The target is a bacterial glycosyltransferase 2-like domain-containing protein.

Target sequence: MSPQISIIVPLYNEEKGFRTLTKRLNDIIEKSDISIEVVLIDDGSTDNTPILMKMIALENKKYQCLFLSRNFGHQTALTAGFINSRGTESVFVID

Starting nanobody, numbered sequentially like the target: QVQLQESGGGTVQPGGSLKLSCSAAPELDLSKSSVGWFRQAPGQEREFVAGIIVKIGFTYYADSVKGRFTISRDNAMNAVYLQMNSVKAEDTAVYYCAASRRLVLSRNEGNYDYWGQGTQVTVSS

All structures and outcomes here are computed predictions, and none comes from an experiment.

## D29T, I56L and L103M

Binder D29 in CDR1 has no steady target contact, I56 in CDR2 touches target I7 and I28, and L103 in CDR3 touches target V91 and pairs backbones with F92. Do D29T, I56L and L103M leave predicted binding better or worse?

Better, and this variant becomes the working design. L56 adds target I5, T29 and M103 behave like their predecessors, and binder S106 stops packing against target I94. Leucine may fit the hydrophobic surface better, but the credit cannot be divided.

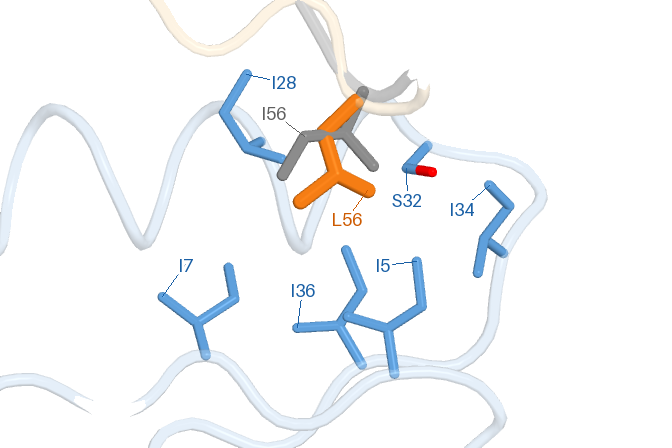
I56L near target I5, I7 and I28, with the old side chain gray, the new one orange and target residues blue. The close-ups each come from a single predicted structure, whose polar contacts are dashed; only those that persist from model to model count as bonds in the text.

## L56F and L105Y

Binder L56 rests on target I5, I7 and I28, while L105 in CDR3 forms backbone hydrogen bonds with target F92 and I94. What is the binding outcome of L56F with L105Y?

Predicted binding is severely impaired, so both leucines stay. The binder cannot be placed reliably. Either aromatic ring may be too bulky for its site.

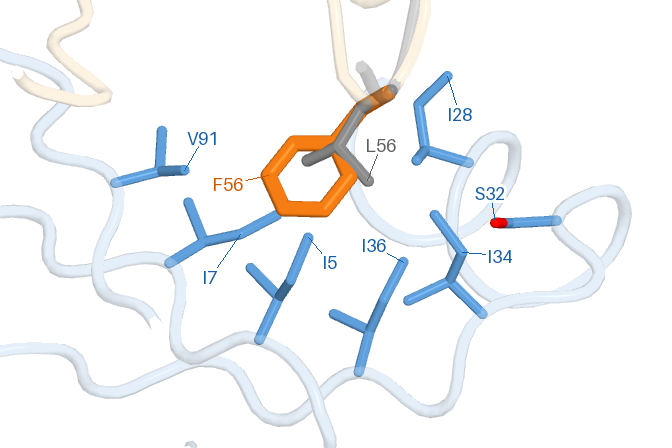
L56F overlaid on the earlier pose, near target I5, I7 and I28.

## F58L

Binder F58 in CDR2 lies against target R24, L25, I28 and V93. Does F58L help or hurt?

It is predicted to help, and joins the working design. L58 touches only I28. Binder L105 now reaches target V93, R102 reaches F92 and K55 packs against E89, while L56 leaves I7 and V104 leaves F92. The smaller side chain perhaps lets CDR3 settle against the target strand.

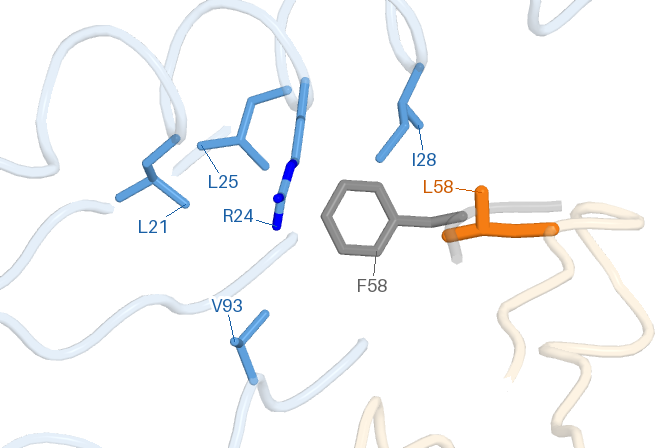
F58L near target R24, L25, I28 and V93.

## S100V

Binder S100 in CDR3 makes no lasting contact with the target. What does S100V do to the strength of the complex?

It strengthens the modelled complex and is kept. V100 makes no steady contact either, but binder L56 gains target E89, Y60 gains I28, and framework K66 forms a salt bridge with D27. Binder K55 loses its packing on target I5, I34 and E89. The benefit seems indirect, possibly through valine steadying the base of CDR3.

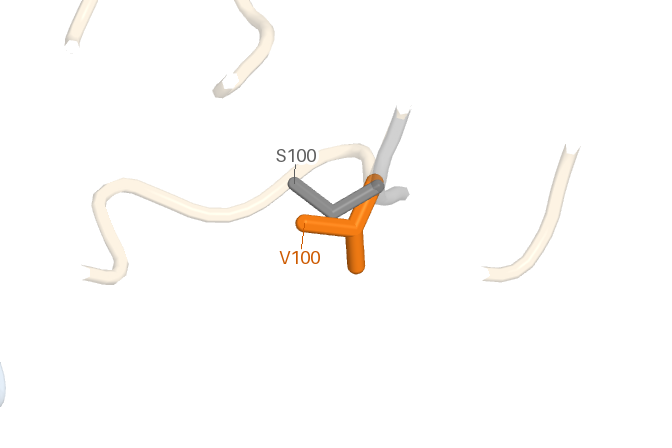
S100V, with the old binder overlaid on the new pose and no target residue close enough to draw.

## Y60H and S106K

Binder Y60 in CDR2 leans on target I28, and S106 in CDR3 hydrogen-bonds to target D95 and the I94 backbone. Would Y60H with S106K hurt binding?

Yes, it is predicted to hurt badly, and neither is kept. No dependable pose emerges. Lysine could complement D95 in charge but may be too long to replace serine's close bonds, and histidine offers I28 less hydrophobic surface.

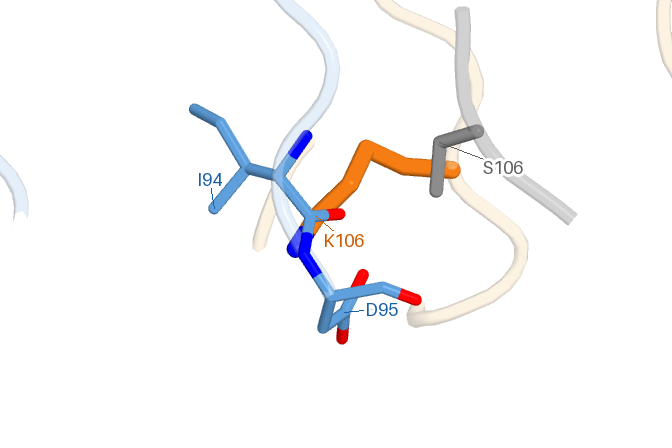
S106K beside target I94 and D95.

## I53R, L56M and L58I

In CDR2, binder I53 touches target V91, L56 touches I5 and E89, and L58 touches I28. Is predicted binding better or worse with I53R, L56M and L58I?

Far worse, so the working design stands. The binder's position becomes uncertain. Placing charged arginine against nonpolar V91 is a plausible cause, though the milder substitutions are not tested separately.

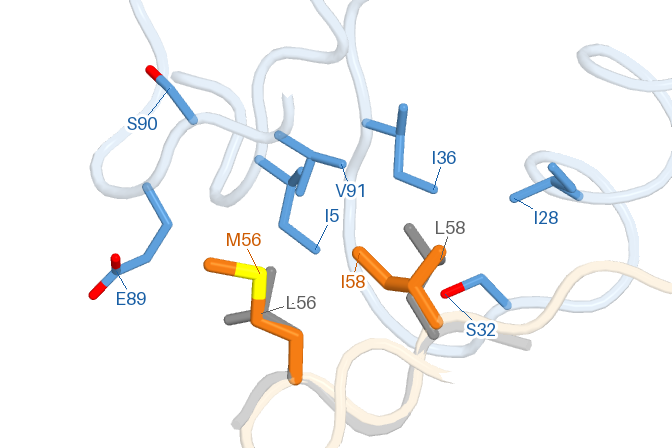
L56M and L58I overlaid on the earlier pose, near target I5, I28 and E89.

## L58T

Binder L58 packs against I28 on the target helix. How does binding respond to L58T?

It is greatly impaired in the prediction, and leucine stays. T58 only grazes I28 and the binder shifts, separating its L56 from target E89, Y60 from I28 and K66 from D27. Since leucine also outperforms phenylalanine, this site appears to suit a medium-sized hydrophobic side chain, with threonine too short and polar.

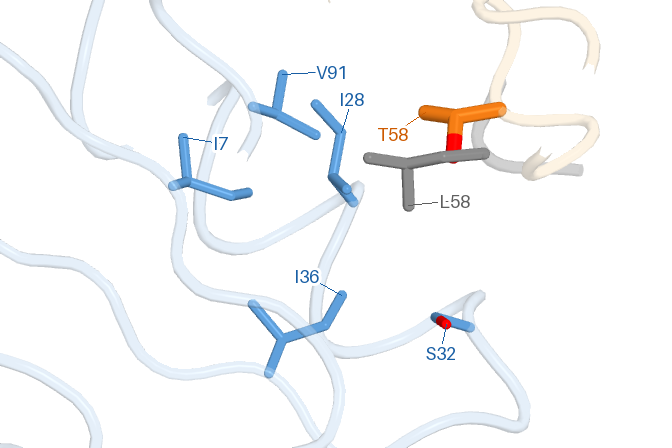
L58T near target I7, I28 and V91.

## V104W and L105M

Binder V104 in CDR3 touches target I94, while L105 touches V93 and bonds to the backbone of F92 and I94. Do V104W and L105M help or hurt?

They help, by prediction, and both carry forward. W104 stays on I94, and M105 keeps the backbone bonds while touching target I28, V91 and V93. Binder S106 packs on I94 again, M103 loses a contact with target E89, and K66 nears the like-charged target K23. Flexible methionine may fill the space between helix and strand, although tryptophan could contribute too.

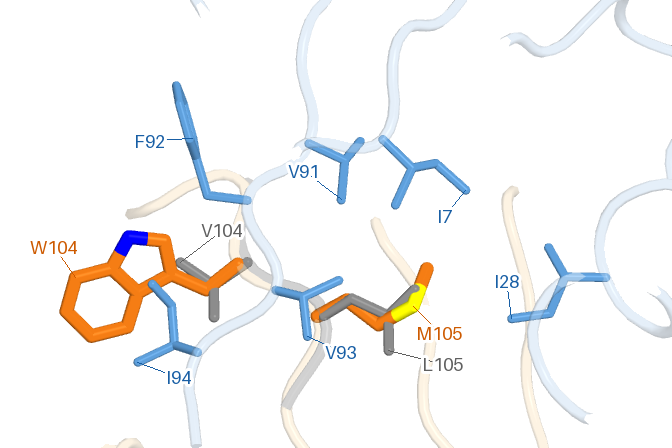
V104W and L105M near target I28, V91, V93 and I94.

## Y60Q

Binder Y60 sets its ring against target I28. What does Y60Q do to the complex?

It weakens the modelled complex sharply and is dropped. Q60 still touches I28, but the salt bridge from binder framework D63 to target R24 disappears. Tyrosine's broad ring may cover I28 and support the neighbouring framework better than flexible, polar glutamine.

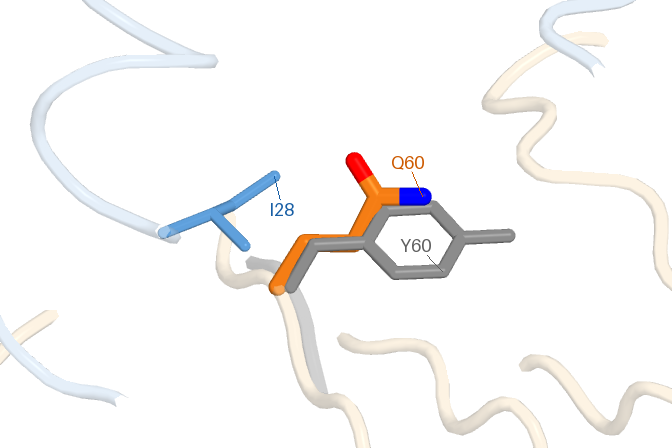
Y60Q beside target I28.

## I53M and N111Q

Binder I53 contacts target V91, and N111 in CDR3 packs against target I94 and hydrogen-bonds to its backbone. Would I53M with N111Q hurt binding?

Yes, the predicted loss is large, and both are discarded. No convincing arrangement of the complex appears. Each substitution keeps the chemistry but lengthens the side chain, suggesting that shape matters at one or both positions.

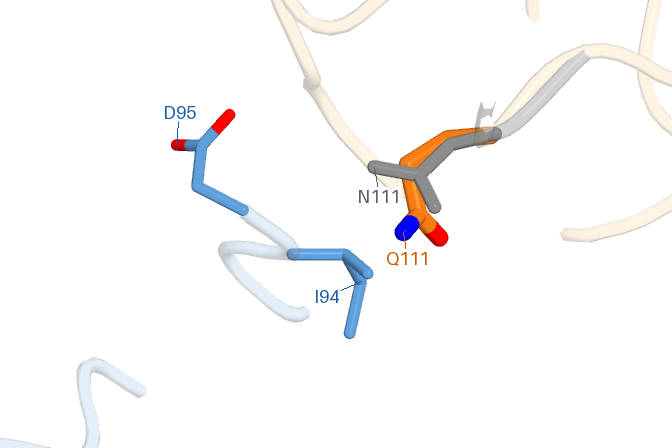
N111Q overlaid on the earlier pose, beside target I94 and D95.

## S106D and R107M

Binder S106 packs on target I94 and hydrogen-bonds to its backbone and to D95. Next to it, binder R107 touches target R24 despite their shared charge. Do S106D and R107M leave binding better or worse?

Much worse in the prediction, so neither is adopted. The pose is unresolved. Aspartate may repel D95 and cannot normally donate serine's hydrogen bond, which could mask any relief from removing the arginine.

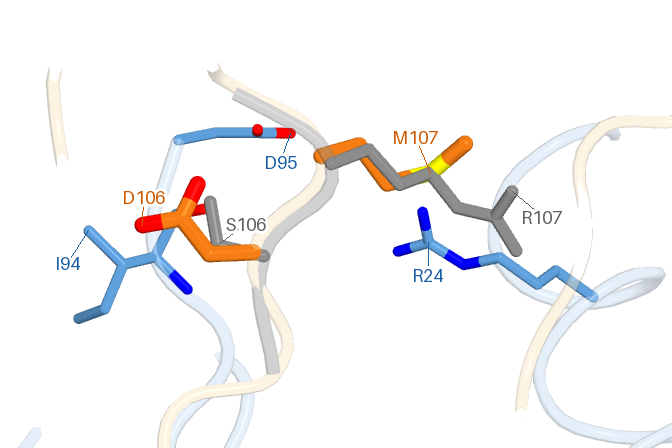
S106D and R107M near target R24, I94 and D95.

## K55D, L56E and M103V

Binder K55 in CDR2 forms a salt bridge with target E89, L56 touches I5 and E89, and M103 pairs backbones with F92. What is the outcome of K55D, L56E and M103V?

Predicted binding is heavily impaired, and the working design is unchanged. The binder finds no trustworthy placement. Acidic side chains beside E89 probably turn attraction into repulsion, while valine's share is unknown.

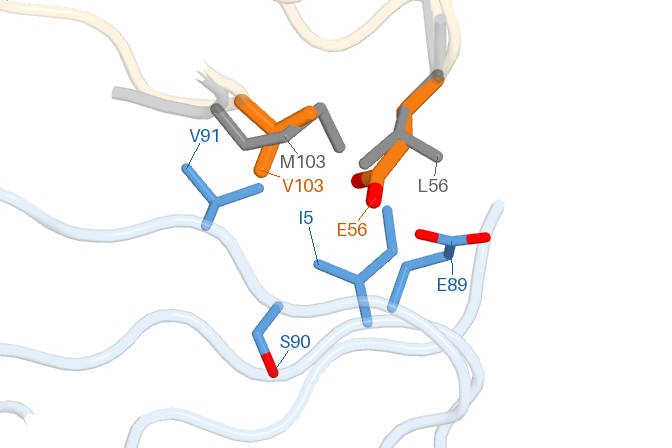
L56E and M103V overlaid on the earlier pose, near target I5, E89 and V91.

## N111L

Binder N111 touches target I94 and hydrogen-bonds to its backbone. Does N111L help or hurt?

It is predicted to hurt, so asparagine remains. L111 packs on target I94 and D95 but cannot make the side-chain hydrogen bond. Binder N108 gains a bond to the D95 backbone, while S106 loses its packing on I94. Asparagine's short amide seems more useful here than added hydrophobic contact.

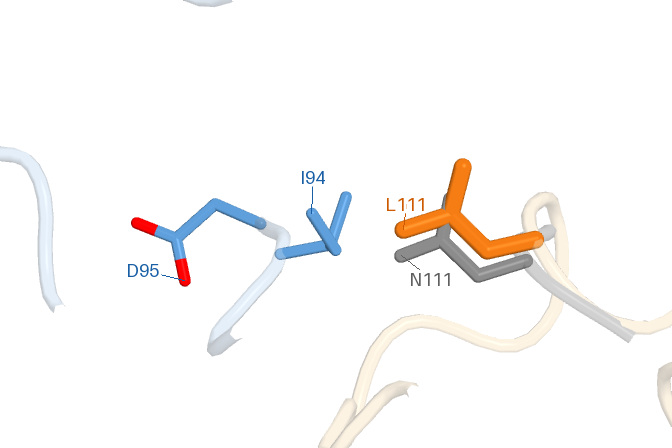
N111L beside target I94 and D95.

## L58Y, M103W and M105I

Binder L58 touches target I28, and M103 bonds to the F92 backbone. Binder M105 touches target I28, V91 and V93 and pairs backbones with F92 and I94. What do L58Y, M103W and M105I do to the complex?

They greatly weaken it in the prediction, and none is retained. No reliable pose is found. The rings may crowd the interface, or isoleucine may lack methionine's reach.

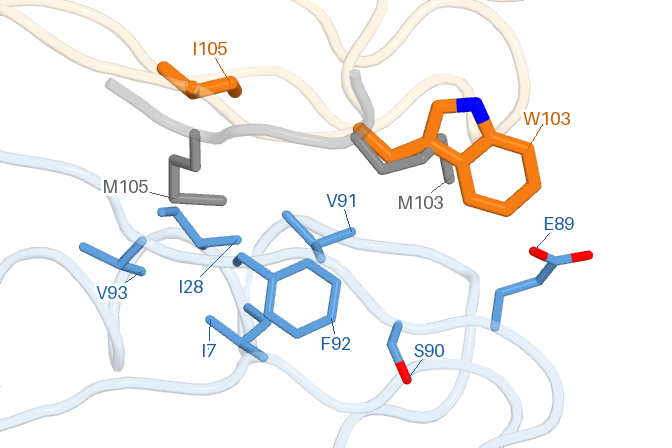
M103W and M105I overlaid on the earlier pose, near target I28, V91, F92 and V93.

## I53F and W104V

Binder I53 rests on target V91, and W104 on target I94. Would I53F with W104V hurt binding?

Yes, a steep decline is predicted, and both are rejected. The new residues keep the same partners. Binder M105 gains target I7 and K66 leaves K23, but S106 loses its hydrogen bond to the I94 backbone. That loss may matter, though these contacts do not fully explain so large a drop.

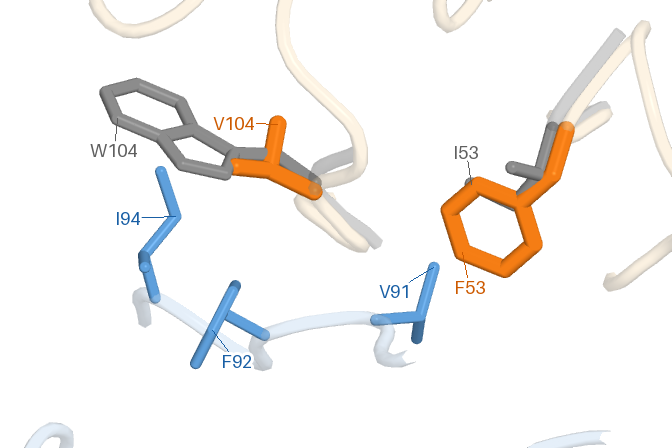
I53F and W104V near target V91, F92 and I94.

## M103R, S106N and R107F

Binder M103 bonds to the backbone of target F92, S106 to the I94 backbone and D95, and R107 lies against R24. Is predicted binding better or worse with M103R, S106N and R107F?

Far worse, leaving the working design as it is. The binder has no well-defined position. Asparagine may be too large for serine's place, but either other substitution could be responsible.

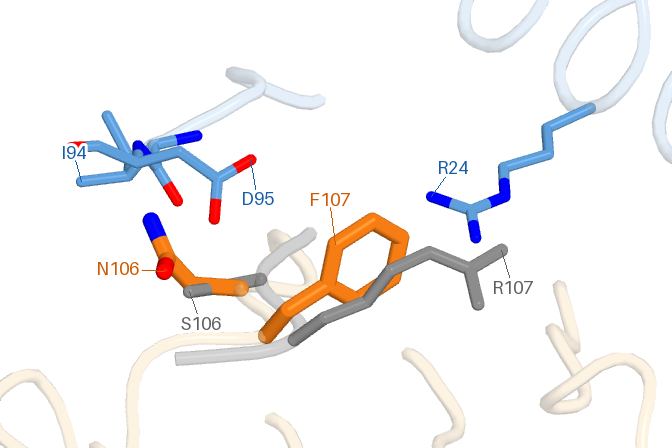
S106N and R107F overlaid on the earlier pose, near target R24, I94 and D95.

## What does this target want from a binder?

The best design carries D29T, I56L, F58L, S100V, L103M, V104W and L105M. It is predicted to bind far better than the starting nanobody, with a confidently modelled interface.

Its sequence: QVQLQESGGGTVQPGGSLKLSCSAAPELTLSKSSVGWFRQAPGQEREFVAGIIVKLGLTYYADSVKGRFTISRDNAMNAVYLQMNSVKAEDTAVYYCAAVRRMWMSRNEGNYDYWGQGTQVTVSS

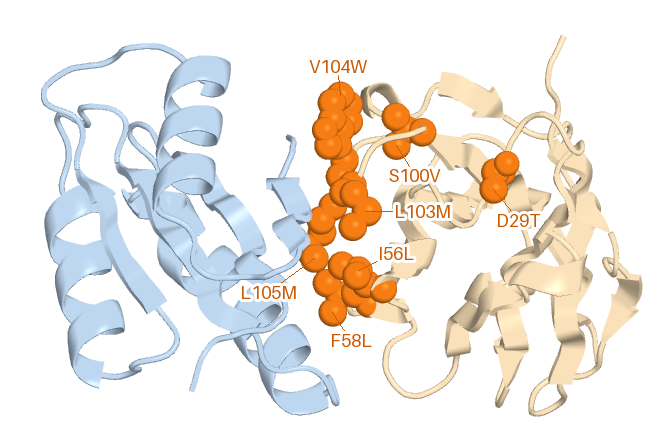
The whole final complex, with the target pale blue, the binder pale orange and side chains that differ from the start as orange spheres.

The predictions favor a CDR3 whose residues 103 and 105 pair backbones with target F92 and I94, with methionine at 105 reaching I28, V91 and V93. Around target I94 and D95, they favor short hydrogen-bonding side chains, binder S106 and N111, alongside W104. Valine is preferred to serine at binder position 100, away from the contacts.

In CDR2, they favor medium-sized aliphatic residues, I53 on target V91, L56 on I5 and L58 on I28, with Y60 also covering I28. Binder K55, D63 and K66 supply charges opposite to target E89, R24 and D27.

The predictions argue against threonine or phenylalanine at binder position 58, glutamine at 60 and leucine at 111. Less certainly, because these come in combinations, they discourage acids facing target E89 or D95, rings at binder positions 56 and 105, and replacing I53 or S106.